# Nanobody design against a nuclear transport factor 2 family protein

The target is a nuclear transport factor 2 family protein from Alphaproteobacteria.

Target sequence: MSESKDAVLRFYEAAASGDPDALAATVHEDFRAEAPPMLPWGGVTEGRDAVIARILPQLAANLNLETLKIASIYGEGEKVFVTLTAETLRGEPVMLGEDWTLRDGKPAAVRVYWFDPRPITDALAD

Starting nanobody, numbered sequentially along the chain: QVQLVESGGGLVQAGGSLRLSCAASESISSLLDVGWFRQAPGPEREFVATILMDNGYTYYRNSVKGRFTISRDNAKNTVYLQMNNMKPEDTAVYYCAAFKPSSGDSPDPLDYWGQGTQVTVSS

Folding the sequences together gives this model.
Amino acid sequence: MSESKDAVLRFYEAAASGDPDALAATVHEDFRAEAPPMLPWGGVTEGRDAVIARILPQLAANLNLETLKIASIYGEGEKVFVTLTAETLRGEPVMLGEDWTLRDGKPAAVRVYWFDPRPITDALAD
Amino acid sequence: QVQLVESGGGLVQAGGSLRLSCAASESISSLLDVGWFRQAPGPEREFVATILMDNGYTYYRNSVKGRFTISRDNAKNTVYLQMNNMKPEDTAVYYCAAFKPSSGDSPDPLDYWGQGTQVTVSS
């Protein structure tokens, strides 16, 4: 397994643990996350601490992180692409693609794609 | 622009309690999230707690779970951090920050910050 894929897998293990300190240790301090704009946490979030404070609580409030499964992982050099499945807290399936960029063997950025955001966006419309 | 004003900092003995307040210049129900961060002497600012405005969900760093409680009072436009059973390692400048919904091409992830309030826990 490439070093870059392993570094990204450590991020998912830390995220599944629900431990923000463990998660912080897996990424660069200037880590950048981009999420689909229709989600409550959408757009660009700059900085590791901001991602943890903004993104992780939103994920925990909307998804059952215990159901998170990696469906595929591809990588070359400092690029890794992961496809994931999970369920909402109501048991609705979601599928995601996550496009990772590393720097010096450590995650520096991720861009997240949702196959269908409606399980989240329909709940917000209530 | 949103202004945030922290208050409630000070000196407390270990095991004691303090309540921090973060007063906002506009309705906190229009904010996406409000969070508390702290910076001790040393290199890094760290996340403490956040509250989601849309559903009231609260989230804490592990070292403060069970000791700290984040809450809100929409009528007073204020978010609170109740800090109980305080330890010397809680000594830091505490900042509140707010996220607003994205409104441009390159939105800031932490749009607004307060000036900070010093909390010192004596052993």
């Amino acid at each position: 397994m490439s070093e870059s894929k392993d570094a990204v897998l450590r991020f998912y293990e830390a995220a599944a643990s629900g431990d923000p300190d463990a998660l912080a240790a897996t990424v660069h301090e200037d880590f950048r996350a981009e999420a689909p704009p229709m989600l409550p946490w959408g757009g660009v979030t700059e900085g590791r601490d901001a991602v943890i404070a903004r993104i992780l609580p939103q994920l925990a409030a909307n998804l059952n992180l215990e159901t998170l499964k990696i469906a595929s992982i591809y990588g070359e050099g400092e690029k890794v692409f992961v496809t994931l499945t999970a369920e909402t807290l109501r048991g609705e399936p979601v599928m995601l693609g996550e496009d990772w960029t590393l720097r010096d063997g450590k995650p520096a950025a991720v861009r997240v794609y949702w196959f269908d955001p409606r399980p989240i966006t329909d709940a917000l419309a209530d | 622009q949103v202004q945030l004003v922290e208050s409630g900092g000070g000196l407390v003995q270990a095991g004691g309690s303090l309540r921090l307040s973060c007063a906002a210049s506009e309705s906190i129900s229009s904010l996406l999230d409000v969070g508390w961060f702290r910076q001790a002497p040393g290199p890094e600012r760290e996340f403490v707690a956040t509250i989601l405005m849309d559903n009231g969900y609260t989230y804490y760093r592990n070292s403060v779970k069970g000791r700290f409680t984040i809450s809100r009072d929409n009528a007073k436009n204020t978010v609170y951090l109740q800090m109980n059973n305080m330890k010397p390692e809680d000594t830091a400048v505490y900042y509140c920050a707010a996220f607003k919904p994205s409104s441009g091409d390159s939105p800031d992830p932490l749009d607004y910050w307060g000036q900070g309030t010093q909390v010192t826990v004596s052993s």

Every structure and outcome here is computed, and none has been measured.

## Round 1: Y59R

Y59R replaces a tyrosine in the binder's CDR2 with a long, positively charged arginine. The starting design, which is the running best, has no reliable pose on the target, so Tyr59 has no known partners.

With Y59R installed, the nanobody is predicted to be an inferior binder. Its placement is also uncertain, so no contact explains the decline.

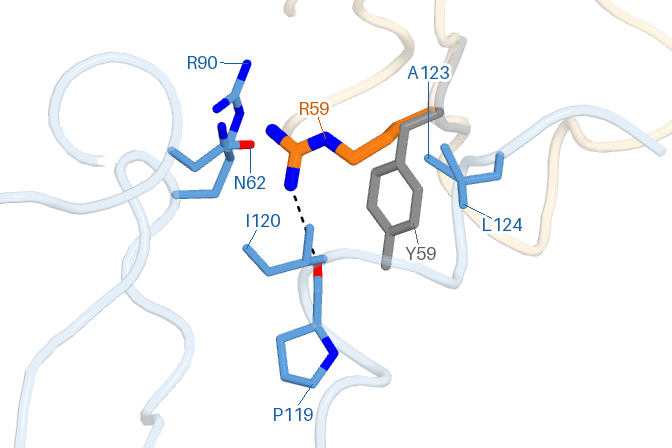
Y59R with target Asn62, Arg90 and Leu124, the old binder overlaid on the new pose; in the close-ups, the old side chain is gray, the new one orange and target residues blue. Only one of the repeated predictions is pictured each time, with dashes for its possible hydrogen bonds; some don't hold up in repeat predictions, and the text doesn't count them.

## Round 2: N55F

N55F puts an aromatic ring in place of a small polar amide in CDR2. No contacts can be assigned to Asn55.

Binding is expected to decrease relative to the running best. Phenylalanine generally pays off when it has a surface to lie against, and the model settles on no pose that would show one.

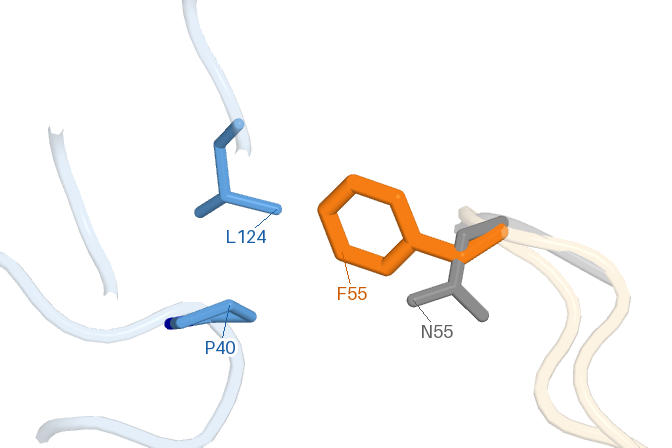
N55F with target Pro40 and Leu124, the old binder overlaid on the new pose.

## Round 3: L32Q

L32Q exchanges a hydrophobic CDR1 leucine, whose partners are undefined, for polar glutamine.

The variant should come out about level with the running best in predicted binding. The pose remains unresolved, so the tie says little about what this position needs. The mutation is not kept.

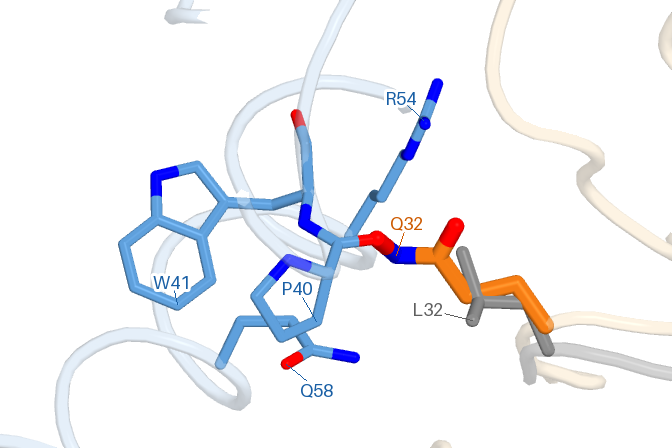
L32Q with target Pro40, Trp41, Arg54 and Gln58.

## Round 4: T50Y

T50Y swaps the compact threonine at the start of CDR2 for a much larger tyrosine. Thr50 has no dependable contacts in the running best.

The tyrosine version is modelled as a poorer binder. Both residues carry a hydroxyl, so bulk may be the trouble, but there is no trustworthy pose in which to check.

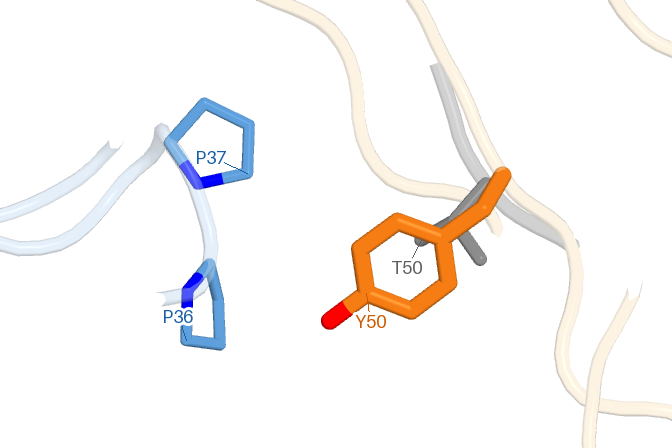
T50Y with target Pro36 and Pro37, the old binder overlaid on the new pose.

## Round 5: Y59N

Y59N returns to the binder's Tyr59, still without assigned partners, and substitutes a short, neutral amide.

Predicted binding falls relative to the running best, and docking stays ambiguous. Since uncharged asparagine also loses, arginine's positive charge cannot account for both results at this position.

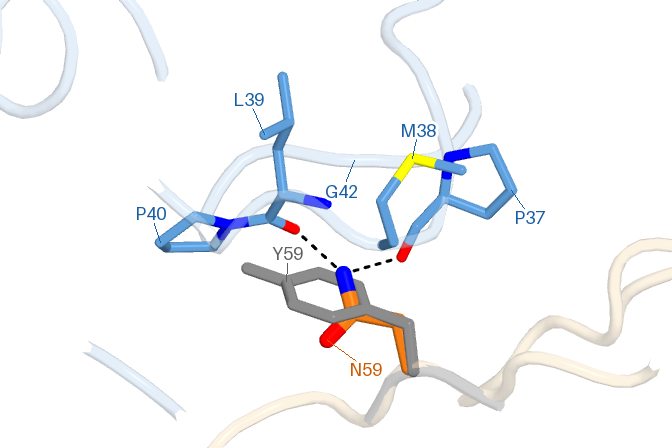
Y59N with target Pro37, Met38 and Pro40, the old binder overlaid on the new pose.

## Round 6: Y59A

Y59A trims the same tyrosine to a methyl group, removing both ring and hydroxyl. What those groups touch in the running best is unknown.

This variant is expected to finish behind the running best. Again no convincing pose emerges, though simply making room at position 59 does not appear to help.

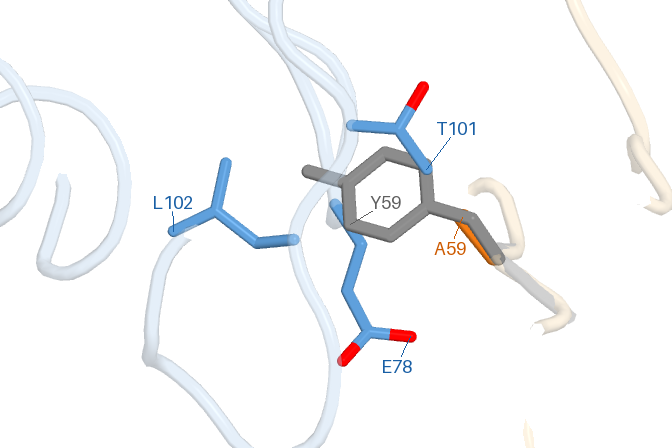
Y59A with target Glu78, Thr101 and Leu102, the old binder overlaid on the new pose.

## Round 7: L52Y

L52Y replaces a branched aliphatic side chain in CDR2 with a larger aromatic one. Leu52 cannot be placed against any particular target residue.

With L52Y in place, the prediction is for a weaker binder. The added ring and hydroxyl yield no credible binding mode, and the cause of the loss stays open.

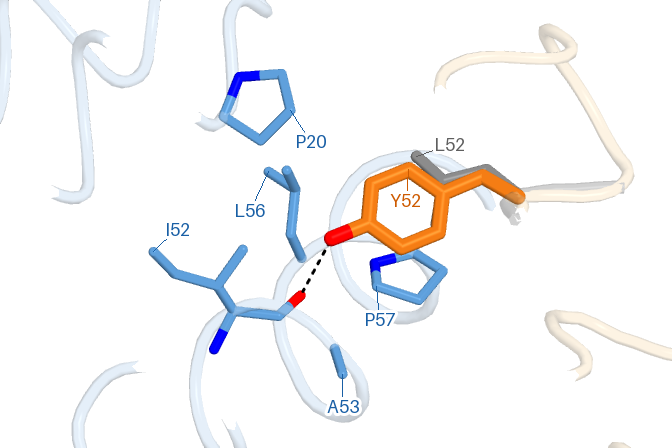
L52Y with target Pro20, Ile52, Leu56 and Pro57, the old binder overlaid on the new pose.

## Round 8: L32H

L32H introduces a polar imidazole ring at CDR1 position 32, where the leucine has no established contacts.

Computed binding decreases relative to the running best, and the complex remains poorly defined. Glutamine is tolerated here, so histidine's rigid shape is a more plausible culprit than polarity alone.

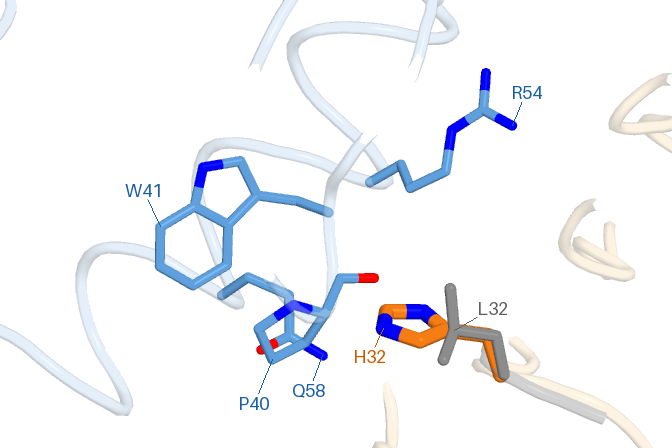
L32H with target Pro40, Trp41, Arg54 and Gln58.

## Round 9: Y59D

Y59D puts a short, negatively charged aspartate in place of Tyr59, whose position on the target is undetermined.

The design is predicted to trail the running best, once more without a settled pose. Positive, negative, neutral polar and small replacements all lose here. All lack tyrosine's aromatic ring, which suggests that the ring matters.

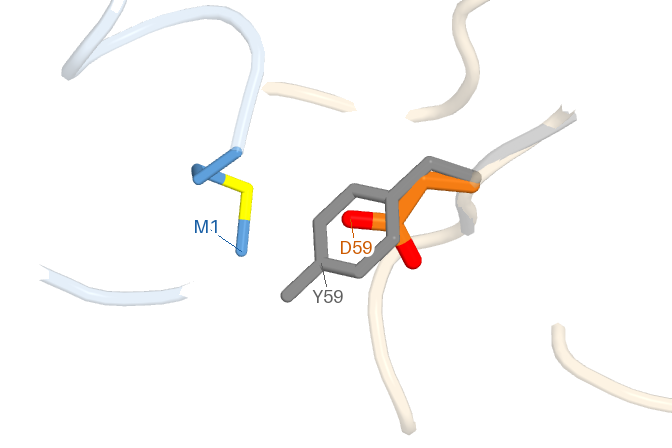
Y59D with target Met1, the old binder overlaid on the new pose.

## Round 10: L52M

L52M trades CDR2's Leu52, which has no identifiable partner, for an unbranched and more flexible methionine.

The result is an inferior binder by prediction, with its orientation still in doubt. As tyrosine also loses here, leucine's compact, branched shape may matter more than hydrophobicity in general.

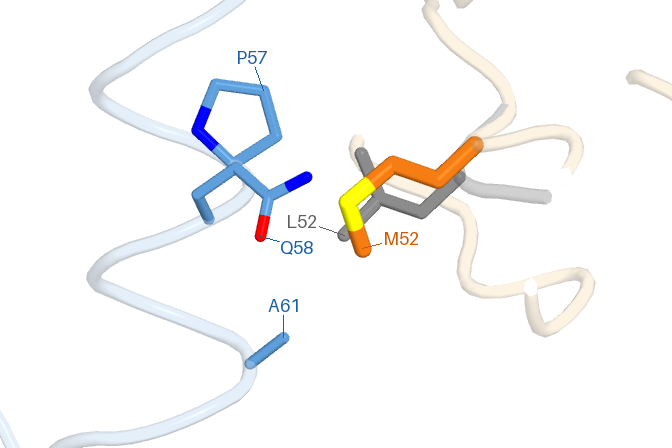
L52M with target Pro57, Gln58 and Ala61.

## Round 11: D54E

D54E lengthens an acidic CDR2 side chain by one methylene. The binder's Asp54 has no contacts that can be trusted.

Binding is expected to stay roughly level with the running best. Keeping the charge while extending its reach does nothing to define the pose, and the aspartate stays.

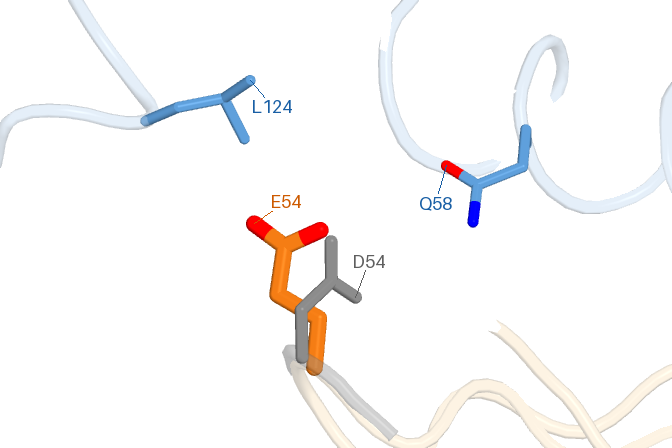
D54E with target Gln58 and Leu124.

## Round 12: D111L

D111L turns a CDR3 aspartate into a hydrophobic leucine of similar size. The partners of Asp111 are unknown.

In the prediction, this variant lands behind the running best. No firm pose appears, so a lost target contact cannot be told apart from an effect on the loop's own shape.

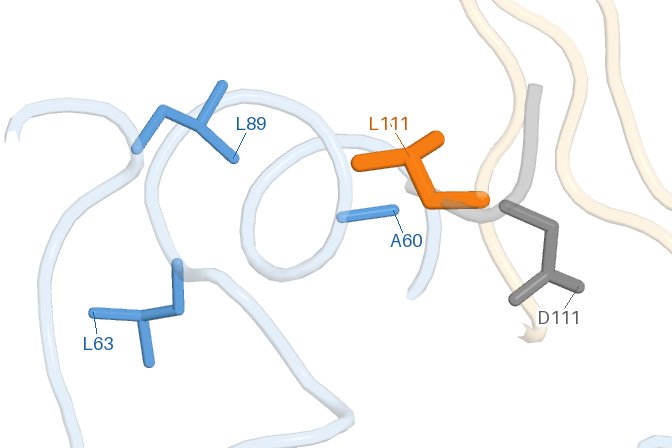
D111L with target Ala60, Leu63 and Leu89, the old binder overlaid on the new pose.

## Round 13: D33V

D33V replaces a CDR1 aspartate with a small, nonpolar valine. Asp33 has no defined contacts in the starting design.

With D33V installed, the nanobody is predicted to be a far superior binder, and it becomes the running best. A pose now emerges, with Val33 just grazing target Ala53, Arg54 and Gln58 on a helix.

Such light contact seems too little to explain so large a gain, and removing the aspartate is the likelier cause. A carboxylate is costly to strip of water, and the target's nearby Arg54 apparently does not repay that cost.

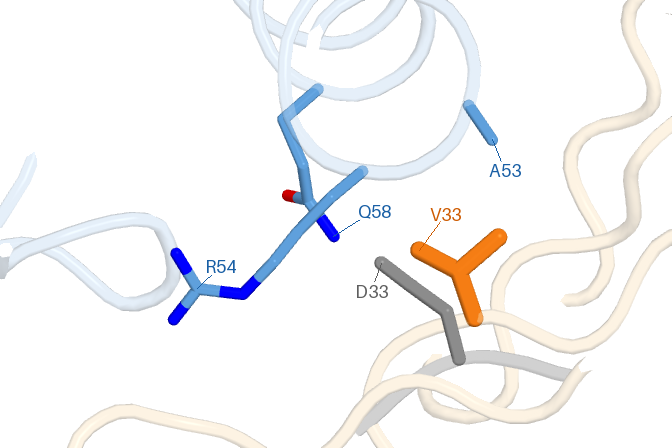
D33V with target Ala53, Arg54 and Gln58.

## Round 14: V33S

V33S makes the same position smaller and polar, but still uncharged. In the running best, Val33 brushes target Ala53, Arg54 and Gln58.

Binding is expected to increase greatly, and this variant is carried forward as the running best. Ser33 only skims target Ala53 and Arg54 and no longer reaches Gln58.

The larger changes lie elsewhere. Binder Arg45 gains a salt bridge to target Asp49, and binder Phe47 comes to rest on target Ala53. Binder Thr50 exchanges its packing on that alanine for a hydrogen bond to its backbone, while binder Ser102 loses contact with target Gly42. A small, neutral residue at position 33 probably lets the surrounding surface seat better on the helix, which would fit the order of serine over valine over aspartate.

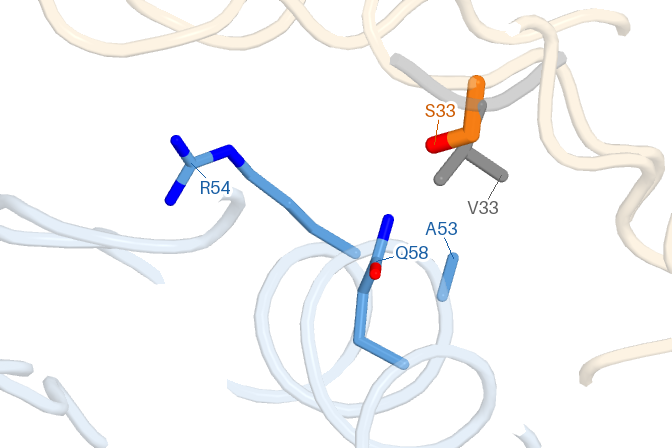
V33S with target Ala53, Arg54 and Gln58.

## Round 15: Y57L

Y57L substitutes leucine for a CDR2 tyrosine that lies against target Ala60 and Ala61 in the Ser33 design.

The variant should come out behind the running best in predicted binding, so Tyr57 stays. Leu57 makes only glancing contact with target Ala61, and binder Thr50 loses its hydrogen bond to the target's Ala53 backbone. Binder Ser102 and Leu110 pick up packing on target Gly42 and Gly43, respectively, without making up the difference. The broad ring probably covers the small alanines better than leucine can, and may help hold the pose that supports the Thr50 bond.

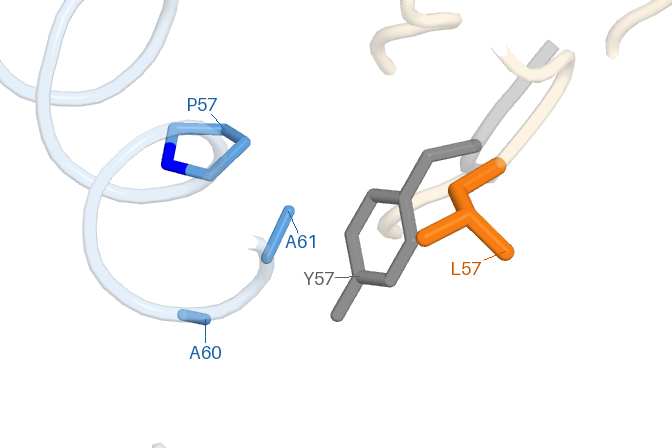
Y57L with target Pro57, Ala60 and Ala61.

## The final design

The best design overall comes from round 14 and differs from the start only by D33S. It is predicted to bind far better, with a confidently modelled interface.

Final sequence: QVQLVESGGGLVQAGGSLRLSCAASESISSLLSVGWFRQAPGPEREFVATILMDNGYTYYRNSVKGRFTISRDNAKNTVYLQMNNMKPEDTAVYYCAAFKPSSGDSPDPLDYWGQGTQVTVSS

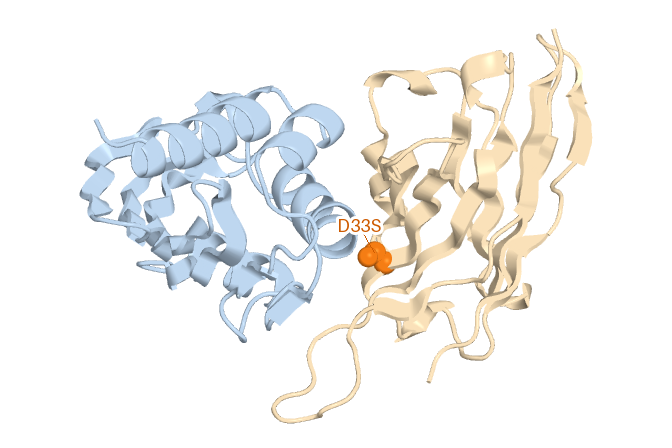
The whole final complex, with the target pale blue, the binder pale orange and the side chain that differs from the start, Ser33, as orange spheres.

## What the target wants from a binder

The predictions favor a binder that covers the helical surface from target Arg48 to Ala61, along with the patch around Gly18, Pro20 and Asp21. The clearest preference is for a small, uncharged residue at binder position 33, with serine the best of those tried.

The alanines and prolines of this site offer little to side-chain hydrogen bonds, and the model covers them largely with aromatic rings. Binder Phe37 lies on target Asp49 and Ala53, Phe47 on Pro20, Ile52 and Ala53, and Phe99 on Ala50, Ala53 and Arg54. Binder Tyr57 covers target Ala60 and Ala61, while Tyr59 spans Leu56, Pro57 and Ala60. Among the aliphatic residues, binder Leu32 meets target Pro40 and Arg54, Leu52 meets Gln58, and Leu110 meets Arg54.

Polar contacts go partly to the target's backbone, with the hydroxyl-bearing binder residues Thr50 and Tyr59 bonding to Ala53 and Gly18, respectively. The backbone of binder Lys100 also bonds to target Arg54. The framework supplies complementary charges: binder Glu44, Arg45 and Arg61 pair with target Arg48, Asp49 and Asp21, in that order. Binder Glu46 sits near the like-charged target Asp21, a possible liability that remains untested.

The predictions disfavor aspartate at binder position 33 and leucine in place of Tyr57. They also argue against replacing Tyr59 or Leu52, enlarging Thr50 to tyrosine, and making L32H, N55F or D111L. That last group of warnings is less secure, because those mutations are all judged on the Asp33 nanobody, which has no reliable pose.